The target is the iron-only hydrogenase system regulator from Halanaerobiales, though the chain shown may be only one domain of it. The binder is an antibody Fv, and residues are numbered sequentially along each chain.

Target sequence: MKTSNVMAILIDKRTNSAPKVQEILTTYGSIIETRLGIHETDDSQEEGLILLVLRDDKEEISNLADELKEVTGVKVNTMELKFHE

Starting design, VH and VL: VH: QVQLQQSGAELVKPGASVKLSCKASGYTFTRYAMHWVKQRPGQGLEWIGEIIIYNGKINYNQIFEGKATLTVDKSSTTAYLQLSSLTSEDSAVYYCARGPLVSKKLEYWGQGTSVTVSS VL: DIVMTQSPSSLTVTAGEKVTMTCKSSQSLLSDNGIRNHVTWYQQIPGQPPKLLIYWNTTRYSGVPDRFTGSGSGTDFTLTISSVQAEDLAVYYCQNYNDNTMTFGVGTKLELK

The two are predicted to dock like this:
Amino acid sequence: MKTSNVMAILIDKRTNSAPKVQEILTTYGSIIETRLGIHETDDSQEEGLILLVLRDDKEEISNLADELKEVTGVKVNTMELKFHE
Amino acid sequence: QVQLQQSGAELVKPGASVKLSCKASGYTFTRYAMHWVKQRPGQGLEWIGEIIIYNGKINYNQIFEGKATLTVDKSSTTAYLQLSSLTSEDSAVYYCARGPLVSKKLEYWGQGTSVTVSS
Amino acid sequence: DIVMTQSPSSLTVTAGEKVTMTCKSSQSLLSDNGIRNHVTWYQQIPGQPPKLLIYWNTTRYSGVPDRFTGSGSGTDFTLTISSVQAEDLAVYYCQNYNDNTMTFGVGTKLELK
Repeated sequence: MKTSNVMAILIDKRTNSAPKVQEILTTYGSIIETRLGIHETDDSQEEGLILLVLRDDKEEISNLADELKEVTGVKVNTMELKFHE
Repeated sequence: QVQLQQSGAELVKPGASVKLSCKASGYTFTRYAMHWVKQRPGQGLEWIGEIIIYNGKINYNQIFEGKATLTVDKSSTTAYLQLSSLTSEDSAVYYCARGPLVSKKLEYWGQGTSVTVSS
Repeated sequence: DIVMTQSPSSLTVTAGEKVTMTCKSSQSLLSDNGIRNHVTWYQQIPGQPPKLLIYWNTTRYSGVPDRFTGSGSGTDFTLTISSVQAEDLAVYYCQNYNDNTMTFGVGTKLELK
């Protein structure tokens, strides 16, 4: 059975929180398989979005989410996808 | 298994310096911060500061600035607390404790190192 | 710096009784994003290092019995032990944090008759 883990990170750019998010992601790099960033740094859009595909390590995924949720202006959702056995 | 193994008890004279060690094992050392906490005999807990391992950034409790110096050796996964200009007020047990990068919850603690400053 | 005032300084109770102790902070401990109170409780059994009991006010750390409950919000926080056991003889510390600092309360000593 294969489990896929996806995390969505929404950043309010008005809080200047992106550097702290980047620090956290750097330290969790060993569980990040794929990162997709949506950057519109010069547009009127006030939000940034990062999507992650994560290695199947439930404790580390939970730790990453918990640390990101400490950051002002950051919303985090994690999705676990698997087929029936 | 997470372990924090601290160096042995120290008996030192006033005015000297001492360097305490905390050897970490069983986890990715660079993902966390190491904290140091002082406890004088029969008294409460006093936060000294933290060092964020991956970049070496230090946050000191203001009252320990000039007294305490935090360092780390990533290759040996060891954190250090140096105390300078020792007085009797520095006689205490010193704990190292691991916390996450942002939240300051101290999940794992070393066994403590007793420092006794006597003339 | 945020001052943490713990009360009472000590308690003497009989095993099986319900115990409450309080921790009051000089400023709100609610995080900037409003989702967490940055208060943590530790247990220190005599001769041992402190152990994490409860973080974010209400979350029990792994392995902590469900008789330990954190409650409150803002500046007023309570640790409750619903039915005290002999092994609960300890000093209990509350702790706050922000981005740069943390401070501990002076502790509440729990004794059994």

The structures and the binding effects described here are all computed, not measured, and may turn out to be wrong.

The first step paired two VL substitutions, I35S in CDR-L1 and Y97F in CDR-L3. In the starting design, I35 only grazed target K69, while the side chain of Y97 hydrogen-bonded to target E70, a helix residue. The pair was computed to be unfavorable and was dropped. S35 made no lasting contact with the target, and F97 was left with slight contact to E70. Phenylalanine has no hydroxyl, so the lost hydrogen bond is a likely contributor, but this step alone could not separate the two changes.

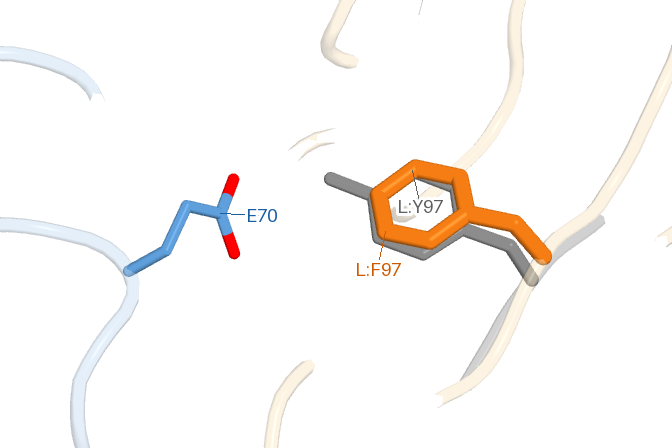
VL Y97F beside target E70, with the old side chain in gray, the new one in orange and the target in blue. Only one of the repeated predictions is pictured each time, with dashes for its possible hydrogen bonds; the text goes by what most predictions agree on, which may be fewer bonds.

Next came R31S and Y32F, neighbors in CDR-H1 of VH. R31 was a busy residue: it hydrogen-bonded to the backbone of target T27 and to S30, lay against Y28, and formed a salt bridge with E60. Y32 made only light contact with E60 and N63. Together the substitutions were expected to reduce affinity, and the working design stayed as it was. S31 kept the T27 hydrogen bond and the Y28 contact but lost S30 and E60, while F32 now rested on N63. VH V102 gained contact with E67, yet VL N33 and R36 lost their hydrogen bonds to the backbones of K69 and D66, and R36 its salt bridge with D66. Serine carries no charge to pair with E60, which may explain part of the fall; the share due to Y32F is unknown.

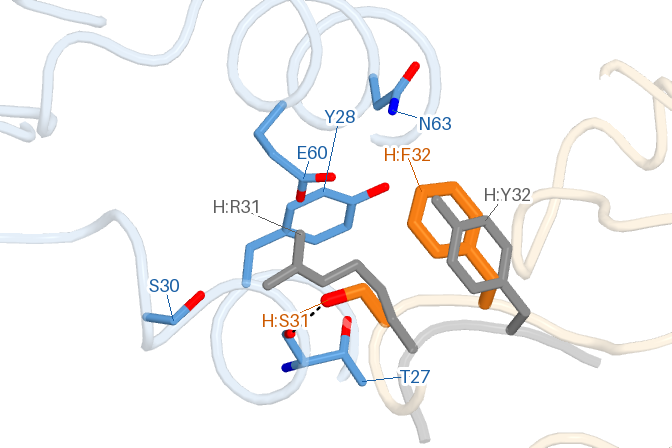
VH R31S and Y32F, with target T27, Y28, S30, E60 and N63.

The third step combined V102T in CDR-H3 of VH with N33F in CDR-L1 of VL. V102 sat against target I24 and E70, and its backbone hydrogen-bonded to E67. The side chain of N33 hydrogen-bonded to the backbone of K69. Predicted affinity fell sharply, and neither substitution was kept. The model did not place the variant reliably, so its new contacts cannot be read. Phenylalanine cannot replace the hydrogen bond of asparagine, and threonine is more polar than valine; either change could have hurt, and the step does not say which did.

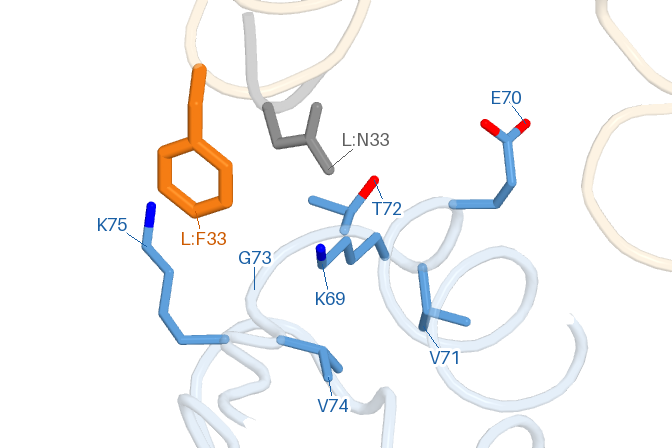
VL N33F laid onto the earlier design's pose, near target K69, E70, V71, T72, G73, V74 and K75.

S103N was then tried alone in CDR-H3 of VH. S103 held target E67 twice, through a backbone hydrogen bond and a side-chain one, and also lay against E70. The substitution was computed to be strongly unfavorable, so S103 remained. No dependable pose came out of the model to show what N103 did. Asparagine is polar too, but it is bulkier and has an amide in place of the hydroxyl, so a tight fit around this position is a plausible reason.

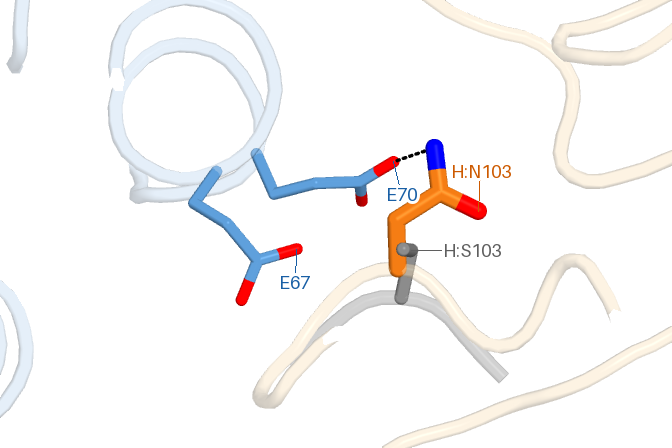
VH S103N, with target E67 and E70.

The following step was Y54F in CDR-H2 of VH. Y54 lay against target E23 and T27, both on a helix, and made no hydrogen bond to the target in this pose. Predicted affinity was essentially unchanged, and the working design kept its tyrosine. F54 touched the same two residues. The aromatic ring, which both side chains share, probably supplied most of what this position offered here.

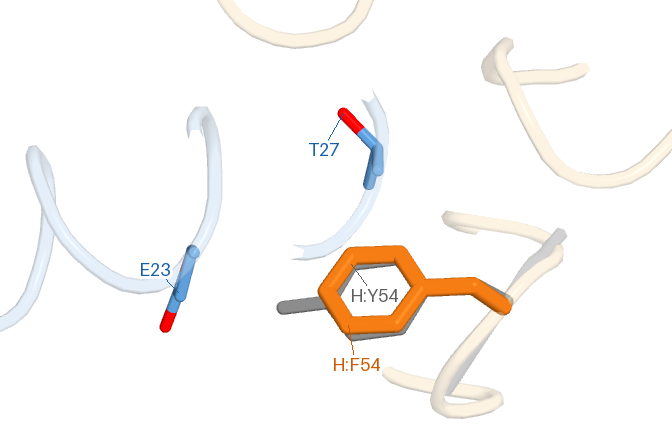
VH Y54F against target E23 and T27.

Position 103 of VH came up again, this time as S103P together with D32S in CDR-L1 of VL. S103 still made its two hydrogen bonds to target E67 and its contact with E70, and D32 rested on T72 in a target loop. The pair was expected to reduce affinity by a large margin, and the working design was unchanged. The predicted complex was too uncertain to give contacts. Proline lacks the serine hydroxyl and stiffens the backbone, so it is a reasonable suspect, although D32S was never tested separately.

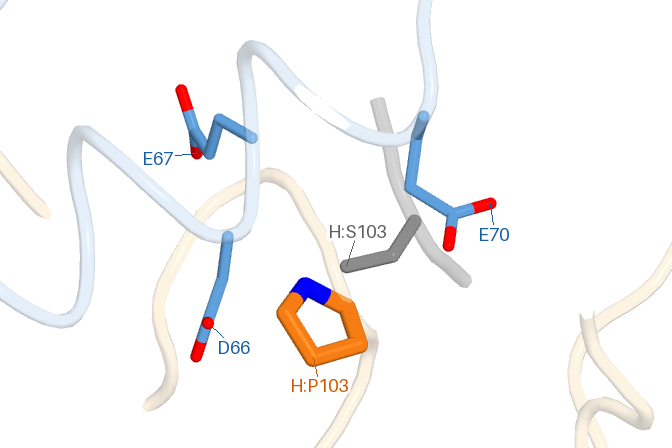
VH S103P, with target D66, E67 and E70.

In VL, Y97H returned to the CDR-L3 tyrosine that hydrogen-bonded to target E70, now with no other change. The substitution was computed to be unfavorable, and Y97 stayed. H97 found no lasting contact with the target. Elsewhere, VL N33 lost its hydrogen bond to the backbone of K69, and R36 lost both its hydrogen bond to the backbone of D66 and its salt bridge with that residue. Histidine is smaller than tyrosine and has no hydroxyl, which fits the loss of the E70 contact.

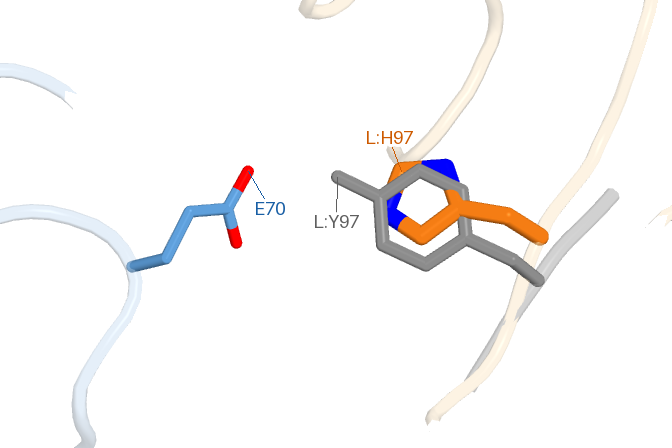
VL Y97H, with target E70.

W56N changed a tryptophan in CDR-L2 of VL. W56 spread over target D66 and E70 and also hydrogen-bonded to E70. Predicted affinity fell, and the tryptophan was retained. N56 kept the hydrogen bond to E70 but not the broad contact, and the whole pose shifted. VH V102 picked up contacts with K20 and E67, and VL S31 a hydrogen bond to T72, while N33 lost K69 and R36 lost D66. The likely cost was the large aromatic surface, which asparagine cannot supply.

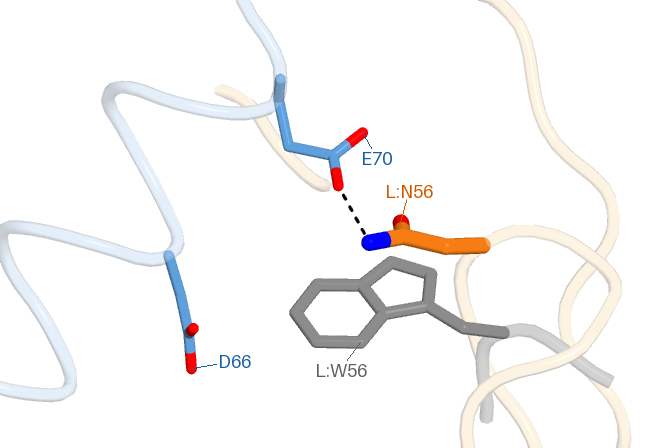
VL W56N, with target D66 and E70.

The next substitution, R36G in CDR-L1 of VL, removed a whole side chain. R36 hydrogen-bonded to the backbone of target D66, formed salt bridges with D66 and E70, and lay along E70. The change was computed to be strongly unfavorable and was not carried forward. The variant could not be placed with confidence. Glycine offers neither charge nor bulk to meet these two acids, and that is the simplest explanation.

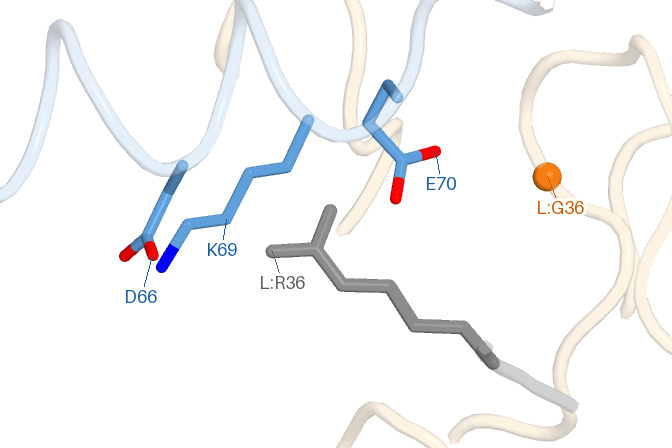
VL R36G laid onto the earlier design's pose, near target D66, K69 and E70.

H38G made a similar cut two residues along in CDR-L1 of VL. The side chain of H38 hydrogen-bonded to target E70. A large drop in affinity was predicted, and H38 stayed. Again the model offered no trustworthy arrangement of the complex. With no side chain, glycine cannot make the E70 hydrogen bond, which probably mattered.

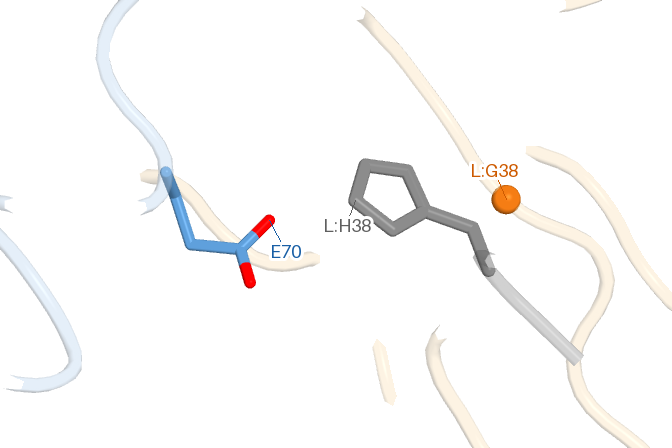
VL H38G, with target E70.

Two CDR-H3 positions in VH then changed at once, L101Y and S103G. L101 touched target T27 with its side chain and hydrogen-bonded to E67 through its backbone; S103 still made its paired hydrogen bonds to E67 and its contact with E70. The combination was expected to reduce affinity, so it was set aside. Y101 reached E23 with a hydrogen bond and also covered I24 and T27, but G103 kept only slight contact with E70, and both residues lost their hydrogen bonds to E67. New contacts also formed from VH Y32 to N63, VH K105 to D66 and VL Y55 to D66, whereas VL N33 lost K69 and R36 lost D66. Glycine has no hydroxyl to offer E67, one possible reason the added contacts did not pay off, though the two substitutions cannot be judged apart.

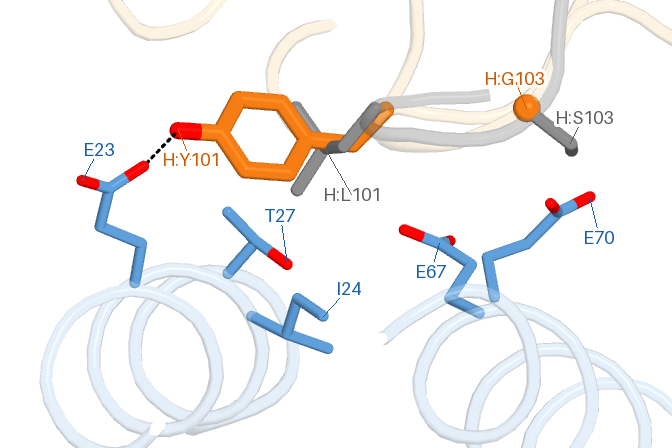
VH L101Y and S103G, with target E23, I24, T27, E67 and E70.

S103T was the next substitution in VH, at the same CDR-H3 serine with its two hydrogen bonds to target E67 and its contact with E70. Predicted affinity rose, and T103 entered the working design. T103 kept both hydrogen bonds to E67, though not the contact with E70. VH Y32 now hydrogen-bonded to E60 and N63 and lay against E60. In exchange, V102 lost I24, and VL N33 and R36 lost their hydrogen bonds to the backbones of K69 and D66. Threonine keeps the hydroxyl and adds only a methyl group, which would explain why it was tolerated here; the gain itself may owe more to Y32.

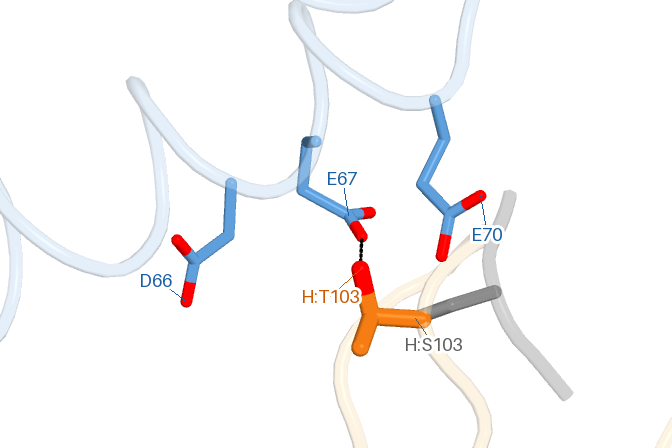
VH S103T, with target D66, E67 and E70.

From this new working design, E107I was tried in CDR-H3 of VH. E107 hydrogen-bonded to target N63 but also sat near E59, another negative charge. The substitution was computed to be unfavorable, and E107 was kept. I107 made no lasting contact, VH R98 lost its salt bridge with E59, and VL Y55 no longer touched D66. Isoleucine removes the charge clash but cannot hydrogen-bond to N63 through its side chain, and that loss seems to have weighed more.

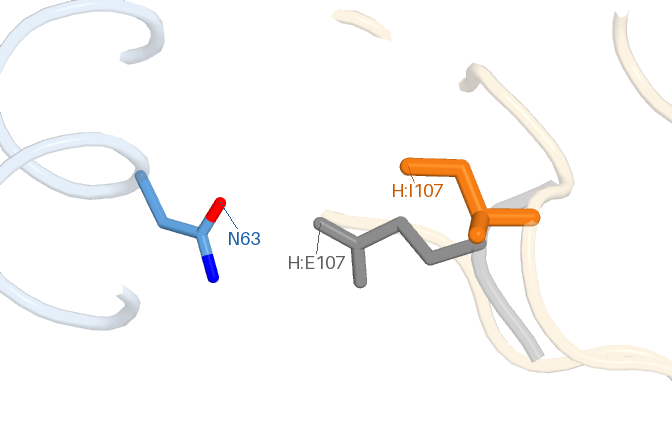
VH E107I, with target N63.

R36K revisited CDR-L1 of VL. In the working design, R36 had moved from target D66 to K69, where it hydrogen-bonded to the backbone and rested against the residue. Predicted affinity barely moved, and arginine stayed. K36 made no steady contact with the target. Since the positive charge was the same and K69 is also positive, little may have been at stake in the exchange.

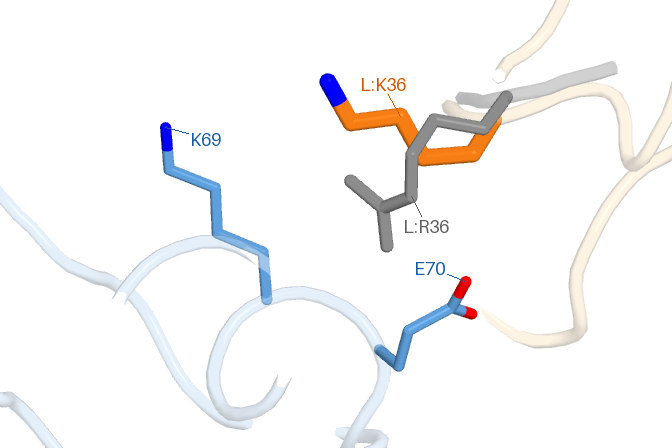
VL R36K, with target K69 and E70.

Tryptophan 56 in CDR-L2 of VL was changed once more, to arginine. W56 now covered target D66, K69 and E70 and still hydrogen-bonded to E70. W56R was expected to reduce affinity greatly, and the working design kept W56. This happened even though R56 formed salt bridges with D66 and E70, and VH V102 and T103 gained contacts with K20, I24 and E70. VH Y32 lost E60, and R98 lost its salt bridge with E59. Charge apparently did not make up for the lost aromatic surface, in line with the earlier result for asparagine.

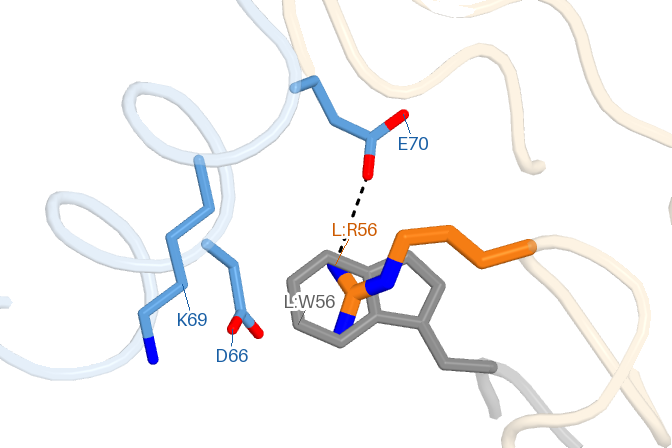
VL W56R, with target D66, K69 and E70.

L101N took up CDR-H3 of VH again. L101 touched target T27 with its side chain and hydrogen-bonded to E67 through its backbone. The substitution was computed to be favorable, and N101 joined T103 in the working design. The backbone hydrogen bond to E67 survived, but the contact with T27 was gone, and VH Y54 also stopped touching T27. The contacts show only losses, so they do not explain the gain.

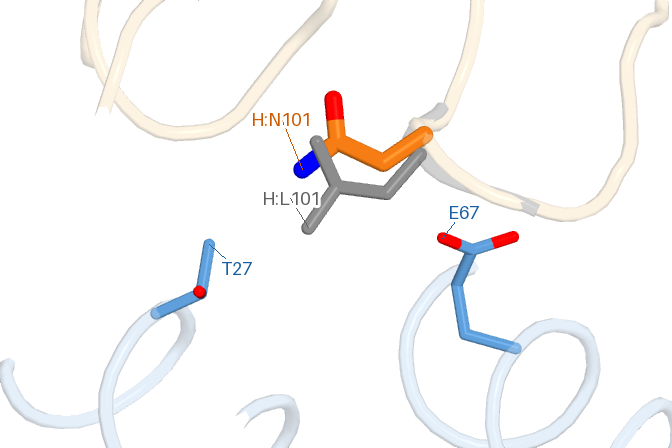
VH L101N, with target T27 and E67.

I35A trimmed a CDR-L1 side chain in VL that only skimmed target K75. Predicted affinity stayed about level, and isoleucine was retained. A35 had no steady contact with the target. A residue that touches so little has little to lose when shortened.

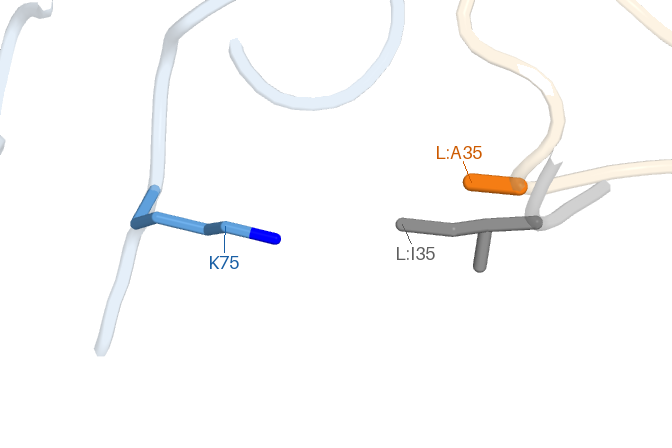
VL I35A, with target K75.

The next step joined V102L in CDR-H3 of VH with R36Y in CDR-L1 of VL. V102 lay against target E67 and E70 and hydrogen-bonded to E67 through its backbone; R36 hydrogen-bonded to the backbone of K69 and rested on that residue, with two positive charges close together. The pair was expected to enhance affinity, and both substitutions were carried forward. L102 kept its earlier contacts and added I24, while Y36 still lay against K69. VL N33 regained its hydrogen bond to the backbone of K69, and H38 now touched E70 more broadly. Leucine brings more nonpolar surface, and tyrosine removes the like charge beside K69; both could have helped, but they were not tested apart.

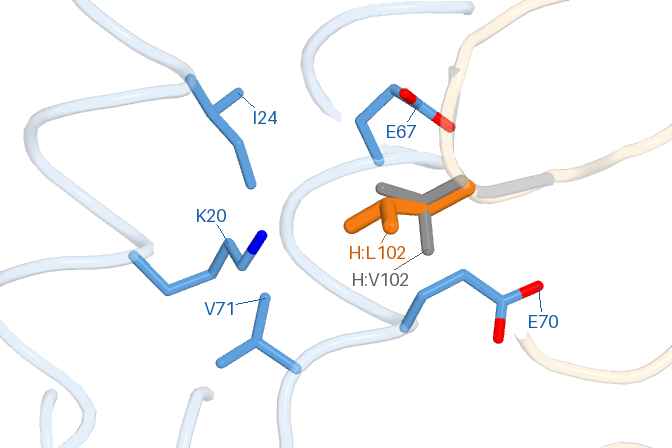
VH V102L, with target K20, I24, E67, E70 and V71.

That working design was the best overall, with a predicted affinity far above that of the start. It carries L101N, V102L and S103T in VH and R36Y in VL.

Final design, VH and VL: VH: QVQLQQSGAELVKPGASVKLSCKASGYTFTRYAMHWVKQRPGQGLEWIGEIIIYNGKINYNQIFEGKATLTVDKSSTTAYLQLSSLTSEDSAVYYCARGPNLTKKLEYWGQGTSVTVSS VL: DIVMTQSPSSLTVTAGEKVTMTCKSSQSLLSDNGIYNHVTWYQQIPGQPPKLLIYWNTTRYSGVPDRFTGSGSGTDFTLTISSVQAEDLAVYYCQNYNDNTMTFGVGTKLELK

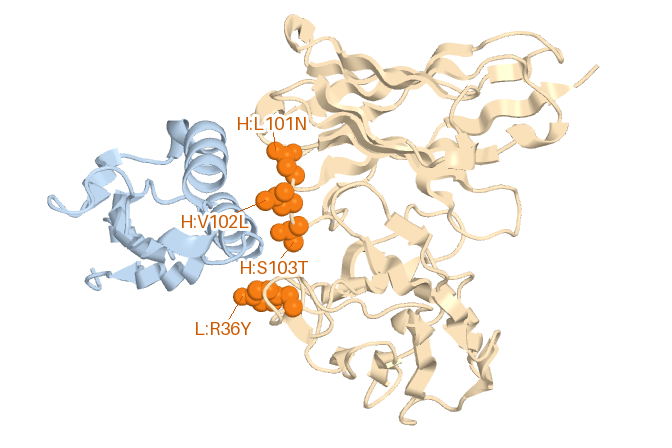
The whole final complex, with the target in pale blue, the binder in pale orange and the side chains that differ from the start as orange spheres.

What this target seems to want follows from its surface, a helical stretch rich in acids (E59, E60, D66, E67, E70) with K69 among them. The predictions favor a CDR-H3 in VH that holds E67. Position 103 wants a small side chain with a hydroxyl: threonine did better than serine, asparagine did much worse, and proline and glycine failed in combination with other changes. Position 102 appears to suit a nonpolar side chain, with leucine favored over valine, though both changes tried there came with a partner. At 101, asparagine was preferred to leucine for reasons the contacts do not reveal.

In VL, the predictions favor keeping W56 for its broad aromatic surface, Y97 for its hydroxyl near E70, and H38 for its hydrogen bond to the same acid. Position 36 needs a side chain of some size; lysine matched arginine, and tyrosine was part of a favorable pair. In VH, R31 is probably worth keeping for its salt bridge with E60, and E107 for its hydrogen bond to N63, despite the nearby E59.

The changes to avoid are those that strip side chains from the VL contacts with E70, or that trade W56 for a smaller or charged residue on the strength of a new salt bridge. VL I35 looks free to vary, at least to alanine. VH Y54 tolerated phenylalanine early on, but in the final model it hydrogen-bonds to E23, so that freedom may no longer hold.